# A helical minibinder on a methionine-rich DUF305 surface

Methionine is the signature residue of this site. It recurs along the helices of the target, a DUF305 domain-containing protein from Azospirillaceae, offering flexible, nonpolar side chains among aromatic and polar neighbours.

Target sequence: MVTAVHQGTQAHQGMMQRGLMSNSPGSQAMMGAMQKMQQSMIAQPMTGDIDHDFASMMRKHHRGAVDMARAELQNGRDPEFQKMARKIITDQEKEIRQLDRWLARHPGKPPQS

Starting binder, a two-helix design of 74 residues: MSEGERERREREKREALRLLKEMEEGFEEFLRRMKEVYERQGEMSREEFNRKLERAKLDQAKYTQRFMRFLESI

Predicted structure:
């Protein structure tokens, strides 16, 4: 769990200059990525199959981390955070593929279908 | 850039790192709570199961909200 969240957390830093999202597209992009991740995780149906639900939640979390890292790459200026953002994208997309492969092998439909 | 502004930026960077670490730990805590709820699934109604998981999701989301408030404040 450490890689994506750890890296994505530093990606939004670019020394965000403004509360209330009043000053930059970078602030708005980062906030948008975080809000989307939060909404998708809250909305994820929990089926009662712990392995499936774990993989689904991890995948949504990782997609959010990648989105945050992309916002940093597009709008941030701190070289340390931009390097971290690039690593997050590389690592988390690999993990997303691993989760997708597991889910494809275990296509159990959520019980709520 | 002034020396005071540099110090502010460094404090904000460290606070951002701290809050991001808290988000990471919050998600790990969510996974642990999820496991605990699933282990006791047979001992509760479907409504209680859903309610406990929704509580866990909302508790995890508060870390994201805390970080977003920080971003709004700087």
């Amino acid at each position: 769990m450490v890689t994506a969240v750890h890296q994505g957390t530093q990606a939004h830093q670019g020394m965000m200059q403004r509360g209330l999202m009043s000053n930059s597209p970078g602030s708005q992009a980062m906030m948008g990525a975080m809000q989307k991740m939060q909404q998708s995780m809250i909305a994820q149906p929990m089926t009662g199959d712990i392995d499936h639900d774990f993989a689904s939640m991890m995948r949504k979390h990782h997609r959010g981390a990648v989105d945050m890292a992309r916002a940093e790459l597009q709008n941030g200026r701190d070289p340390e955070f931009q390097k971290m953002a690039r690593k997050i994208i590389t690592d988390q997309e690999k993990e997303i593929r691993q989760l997708d492969r597991w889910l494809a092998r275990h296509p159990g439909k959520p019980p709520q279908s | 850039m002034s020396e005071g502004e540099r110090e502010r930026r460094e404090r904000e960077k460290r606070e951002a790192l701290r809050l991001l670490k808290e988000m990471e730990e919050g998600f790990e805590e969510f996974l642990r709570r999820m496991k605990e709820v699933y282990e006791r699934q047979g001992e509760m109604s479907r409504e209680e199961f859903n309610r406990k998981l929704e509580r866990a999701k909302l508790d995890q989301a508060k870390y994201t909200q805390r970080f977003m408030r920080f971003l709004e404040s700087i």

Every structure and outcome here was computed rather than measured, so any statement about binding is a prediction drawn from a modelled interface. Each variant was built on the best design so far and compared with it, and its substitutions were carried forward only if it ranked better.

## The aromatic contacts

With valine in place of the binder's Phe27 and tyrosine in place of Phe49, the first variant ranked far worse. Phe27 had lain against the target's Met41, Met58 and His61, and Phe49 against its Gly48. The variant could not be placed on the target with any confidence, leaving no new contacts to interpret.

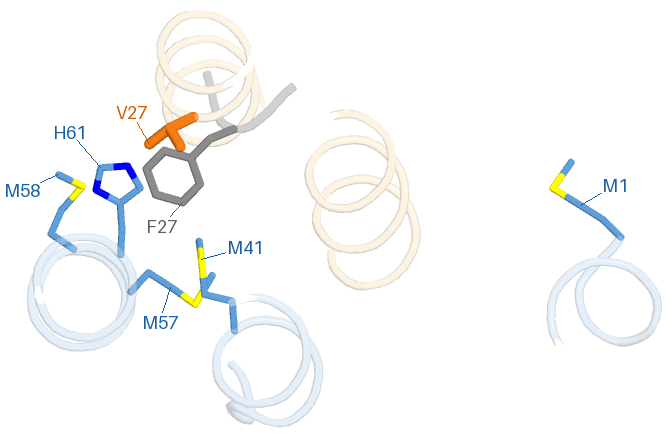
Valine in place of Phe27 near the target's Met41, Met58 and His61, with the old side chain gray, the new one orange and target residues blue. In every panel, a dashed line is a polar contact in that particular model; the text counts only contacts that most of the models share.

Valine in place of Phe27, now paired with isoleucine in place of Leu17, also scored far below the starting design. Ile17 kept leucine's contact with the target's Phe81, but Val27 reached only its His61, losing Met41 and Met58. Both variants suggested that position 27 needed a ring large enough to span the methionines, though neither changed it alone.

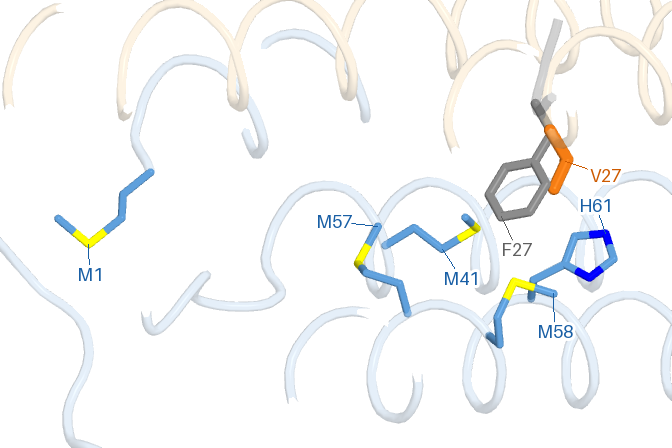
Valine in place of Phe27, with the target's Met41, Met57, Met58 and His61.

The modelled interface deteriorated sharply with leucine in place of the binder's Phe67. Leucine still touched the target's Met34, as phenylalanine had, but the binder's Met23 lost its contact with that same residue. The ring probably helped organize the surrounding packing in a way that hydrophobicity alone could not.

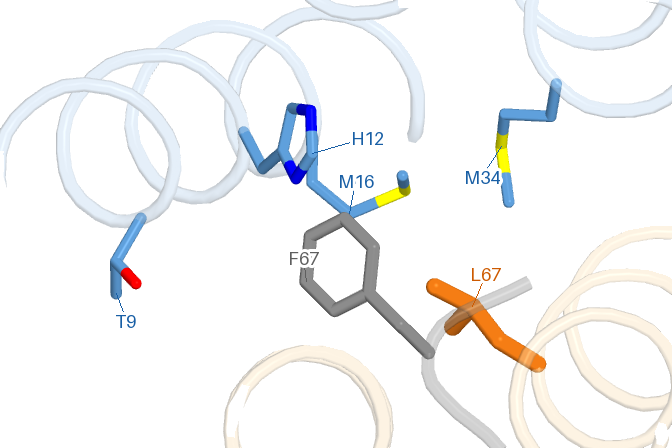
Leucine in place of Phe67, with the target's Thr9, His12, Met16 and Met34.

## Along the two helices

Glutamate in place of the binder's Gln41, together with histidine in place of Glu72, ranked far worse. Gln41 had hydrogen-bonded to the backbone of the target's Gly48, whereas Glu41 found no stable partner. Glu72 had rested on the target's Met31, but His72 only grazed Met31 and Ser22. The binder moved and its Tyr38 picked up a bond to the Gly48 backbone, so these contacts did not readily explain so large a drop.

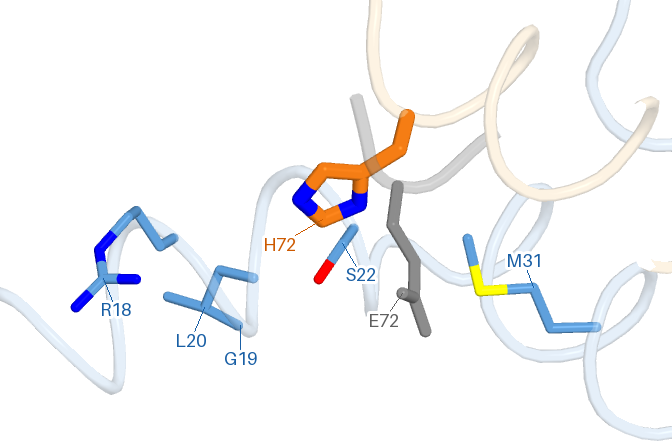
Histidine in place of Glu72, with the target's Arg18, Ser22 and Met31.

A variant with glycine in place of the binder's Leu53 and serine in place of Gln60 scored below the best design so far. Leu53 had packed against the target's Met46, which glycine hardly reached, and Ser60 gave up a marginal contact with Met41. The binder settled differently, bringing its Tyr38 and Phe49 onto Met46 while its Leu31 and Met34 left the target's Phe54. Removing the leucine plausibly let it slip, and glycine also tends to weaken a helix.

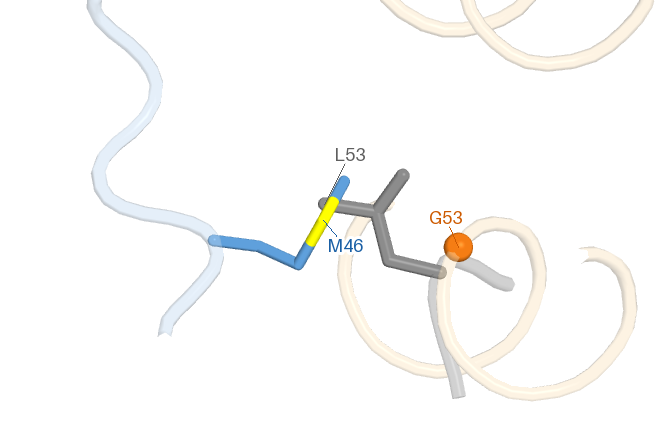
Glycine in place of Leu53, beside the target's Met46.

With proline in place of the binder's Glu24, the modelled interface deteriorated. Glutamate had touched the target's Val2 and Val5 and hydrogen-bonded to its His6; proline held none of these. The bond from the binder's Gln41 to the target's Gly48 also disappeared. Either the lost contacts or proline's disruption of the first helix could have been responsible.

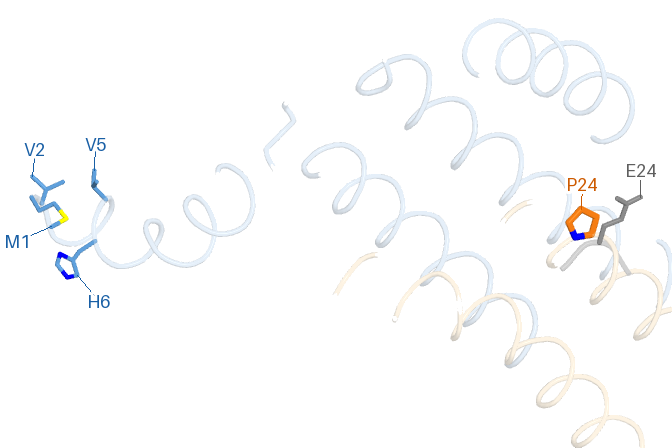
Proline in place of Glu24, with the target's Val2, Val5 and His6.

Aspartate in place of the binder's Leu17 and glutamine in place of Phe67 ranked far worse. The original residues had covered the target's Phe81 and Met34, respectively, and without them no reliable binding arrangement emerged. Polar groups were probably poor partners for these greasy surfaces, although the two effects could not be separated.

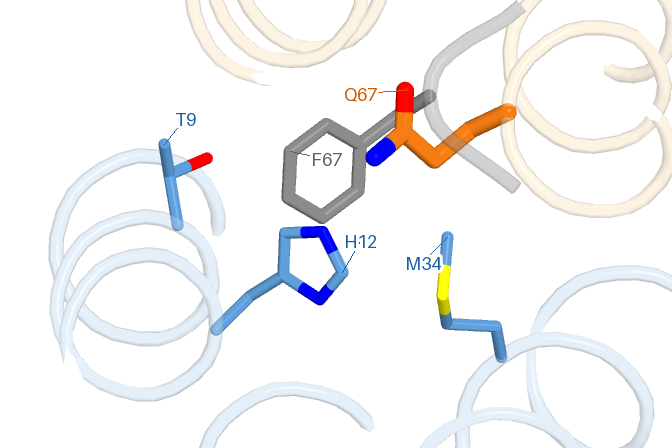
Glutamine in place of Phe67, with the target's Thr9, His12 and Met34.

## Around the target's Ile42 and Met46

Alanine in place of the binder's Leu53, combined with leucine in place of Glu54, scored far below the best design so far. Ala53 still met the target's Met46, while Leu54 lost glutamate's faint contact with Ile42. As with glycine at 53, the binder shifted, its Phe49 moved onto Met46, and its Leu31 and Met34 came off the target's Phe54. The repeated pattern suggested that Leu53 helped seat the binder. Side-chain size alone could not explain why this pair fared worse than the glycine variant.

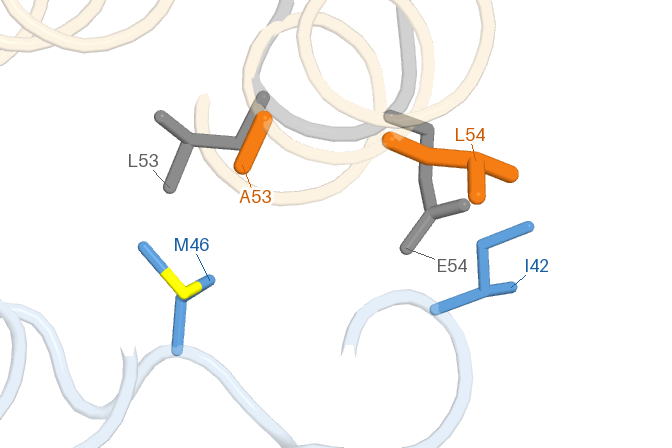
Alanine in place of Leu53 and leucine in place of Glu54, with the target's Ile42 and Met46.

Proline in place of the binder's Lys57 ranked far worse. Lysine had done two jobs, laying its aliphatic stem against the target's Ile42 and Met46 and hydrogen-bonding to the backbone of Ile42 and Gln44. The proline variant had no convincing placement on the target. Proline lacks both that reach and a hydrogen-bond donor, and it likely distorted the second helix too.

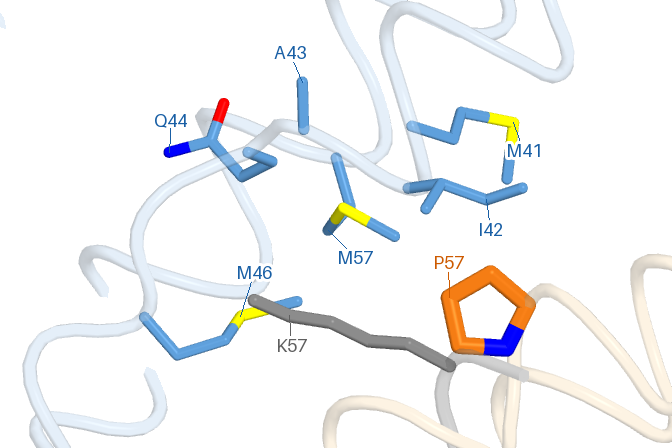
Proline in place of Lys57, with the target's Ile42, Gln44 and Met46.

## From the target's His61 to its Phe81

With glutamate in place of the binder's Met23 and isoleucine in place of its Met68, the modelled interface improved, and this became the best design so far. Met23 had touched the target's Met34; Glu23 instead lay against His61 and hydrogen-bonded to it, a natural pairing of carboxylate and imidazole. Ile68 kept the target's Met34 and Gln35, though not Met31 in this model.

The binder also repositioned. Its Leu20 reached the target's Met68 and its Ala61 backbone bonded to the target's Gln38, while its Gln41 let go of Gly48. The gain may have come from the histidine bond, the new seating or both, and neither substitution could be credited alone.

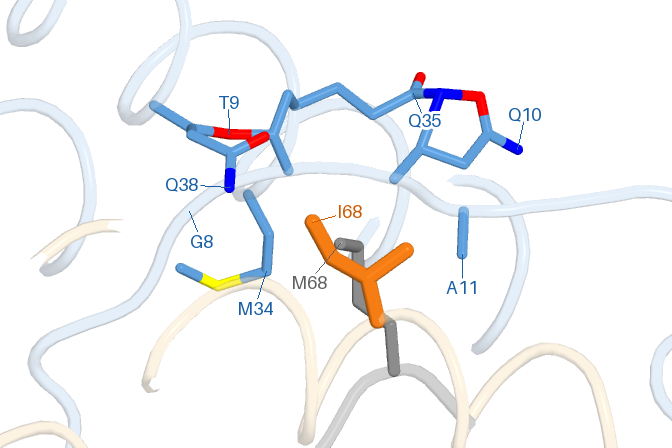
Isoleucine in place of the binder's Met68, with the target's Met34, Gln35 and Gln38.

Histidine in place of the binder's Met34 and tyrosine in place of Glu72 scored far below this new best design. The methionine had packed against the target's Met46, Asp53 and Phe54. In a shifted complex, histidine touched Ile50 and Asp53 but neither Met46 nor Phe54. Since Tyr72 retained the contact with the target's Met31, the loss of flexible nonpolar packing at 34 seemed the likelier cause.

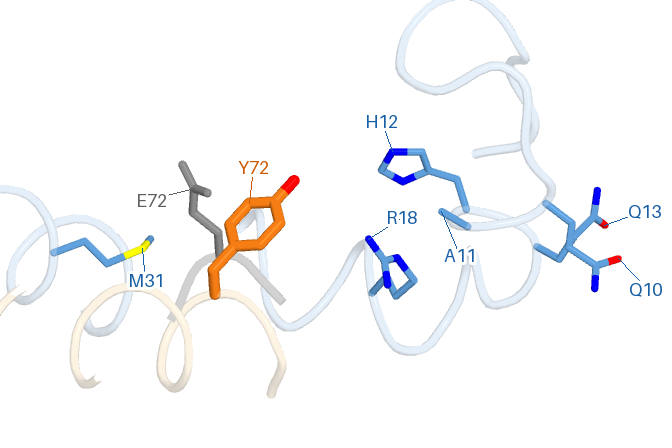
Tyrosine in place of Glu72, with the target's His12, Arg18 and Met31.

Phenylalanine in place of the binder's Ala16 ranked better and was carried forward. Alanine had made no lasting contact, whereas the ring reached both Met30 and Phe81 of the target. As the only substitution, it accounted for the gain, most likely by covering unused hydrophobic surface with a ring suited to both sulfur and aromatic neighbours.

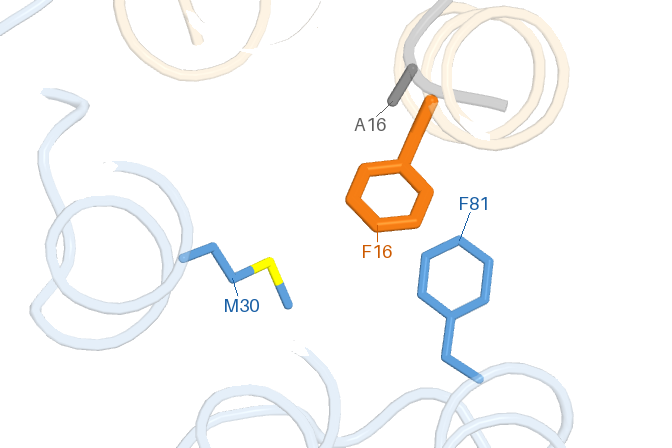
Phenylalanine in place of Ala16, with the target's Met30 and Phe81.

## The rim and the Phe54–Met57 patch

Tyrosine in place of the binder's Arg9 left the ranking essentially unchanged and was not kept. Arginine had no consistent partner, while tyrosine hydrogen-bonded to the target's Asp78, and the binder's Ile74 gained a contact with the target's Met21. A peripheral hydrogen bond competes with water, which may be why it added so little.

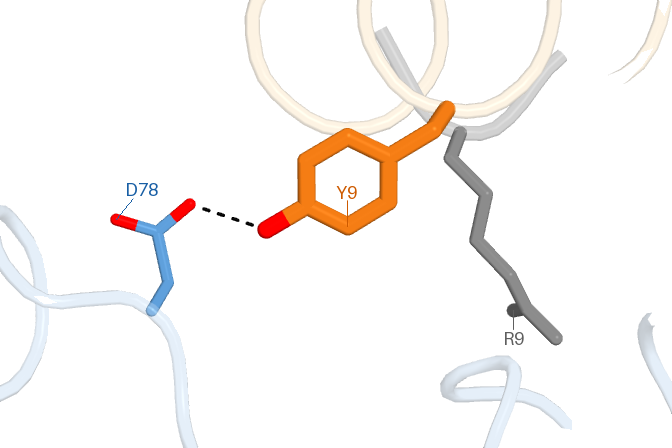
Tyrosine in place of Arg9 near the target's Asp78, with the old binder superimposed on the new pose.

Lysine in place of the binder's Arg18 and glycine in place of Glu72 scored about level with the best design so far, which was retained. Neither residue at 18 engaged the target, and Gly72 only brushed the target's Met31, where glutamate had packed. That contact appeared dispensable, at least in this design.

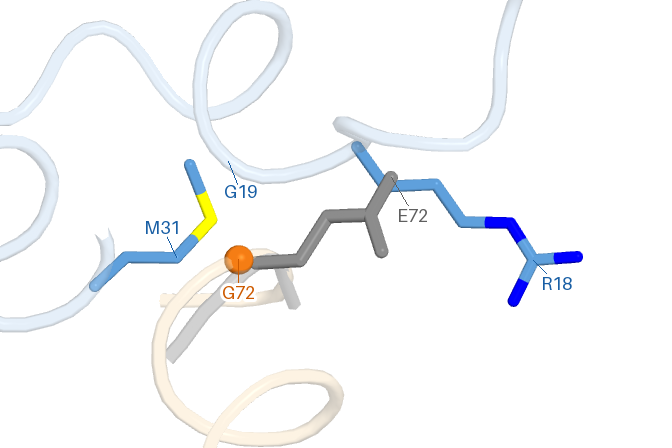
Glycine in place of Glu72, with the target's Arg18, Gly19 and Met31.

The modelled interface deteriorated with tyrosine in place of the binder's Leu31 and glutamine in place of Tyr38. Tyr31 kept the contact with the target's Phe54. Tyr38 had covered the target's Gly48, Ile50 and Asp53 and hydrogen-bonded to Asp53, but glutamine held only Ile50. Packing was also reshuffled elsewhere, with gains at the target's Met46 and Ile50 and losses at its Gln38, Asp53 and Met68. Losing the ring and hydroxyl at 38 was a plausible cause, though the added bulk at 31 may have contributed.

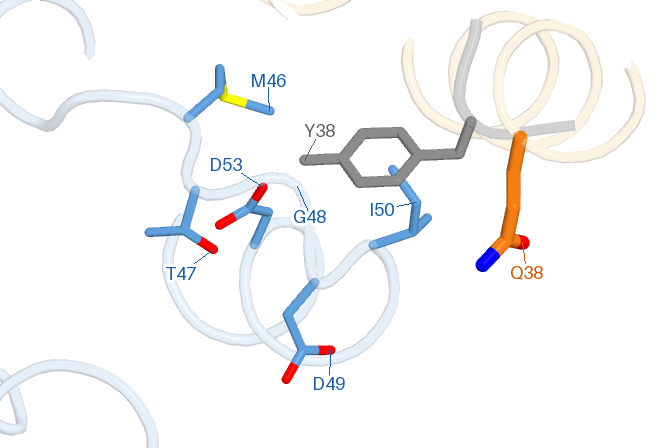
Glutamine in place of Tyr38, with the target's Gly48, Ile50 and Asp53.

Lysine in place of the binder's Asp59 made no appreciable difference to the ranking and was set aside. Neither side chain held a contact with the target, so the charge reversal presumably faced solvent.

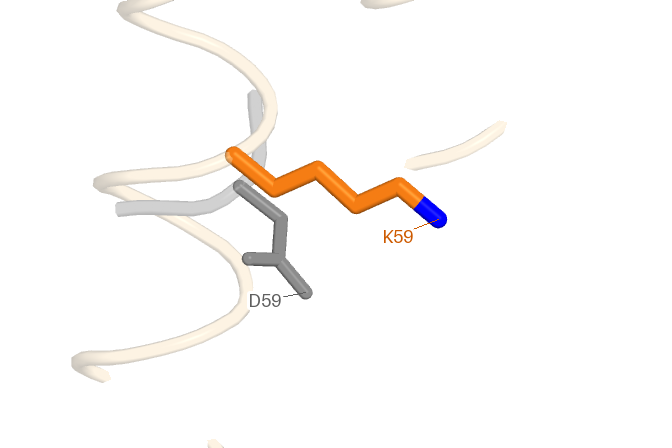
Lysine in place of Asp59, with no target residue near enough to be drawn.

Valine in place of the binder's Phe30, with serine in place of Gln60, ranked far worse. Phe30 had rested on the target's Met57, which valine did not reach, and the binder's Met34 lost the target's Phe54. Gln60 had only skimmed the target's Met41 and His61, and serine still skimmed Met41. The missing ring was therefore the stronger suspect.

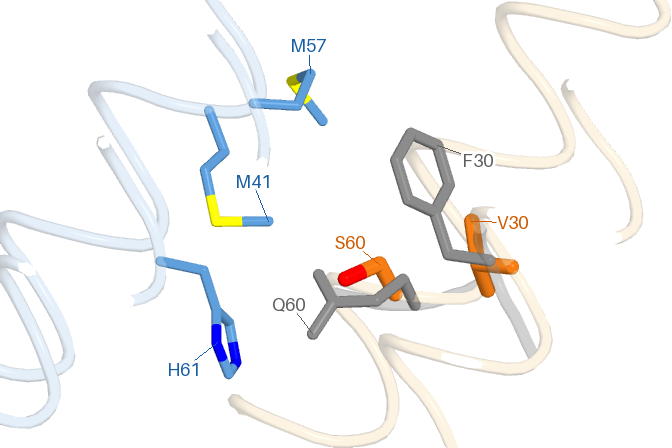
Valine in place of Phe30 and serine in place of Gln60, with the target's Met41, Met57 and His61.

## What the target wants from a binder

The best design overall carried phenylalanine in place of Ala16, glutamate in place of Met23 and isoleucine in place of Met68. It ranked far better than the start, and its interface was predicted with confidence.

Final sequence: MSEGERERREREKREFLRLLKEEEEGFEEFLRRMKEVYERQGEMSREEFNRKLERAKLDQAKYTQRFIRFLESI

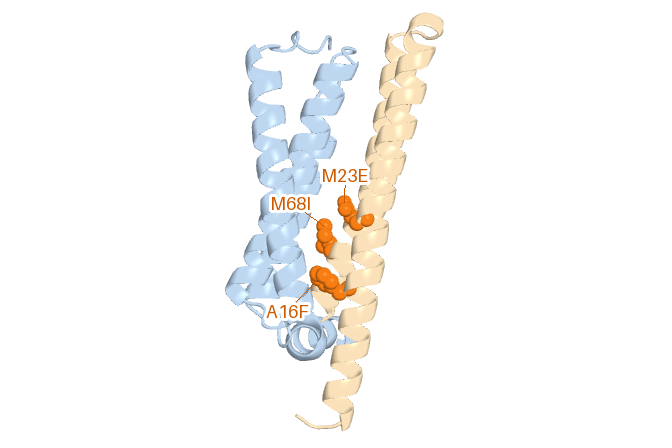
The whole final complex, with the target pale blue, the binder pale orange and the side chains that differ from the start as orange spheres.

The predictions favored large nonpolar side chains, especially rings, against the target's methionines. The clearest cases were the binder's Phe16, on Met30 and Phe81, and its Phe67, on Met34 and Met68. Paired substitutions also pointed to the binder's Phe27 and Phe30 over the target's Met41, Met57 and Met58, its Met34 and Leu53 around the target's Met46 and Phe54, and a nonpolar residue at 17 against Phe81.

Among polar contacts, the models favored side chains that both packed and hydrogen-bonded: the binder's Lys57 at the Ile42 and Gln44 backbone, Tyr38 at Asp53, and Glu23, introduced together with Ile68, at His61. The binder's Lys13 formed salt bridges with the target's Asp78 and Glu80 but was never varied. Changes at binder positions 9, 18 and 59 offered no evident gain. The predictions argued against shrinking the interface rings or Leu53, making the hydrophobic contacts at 17, 34 or 67 polar, and putting proline into either helix.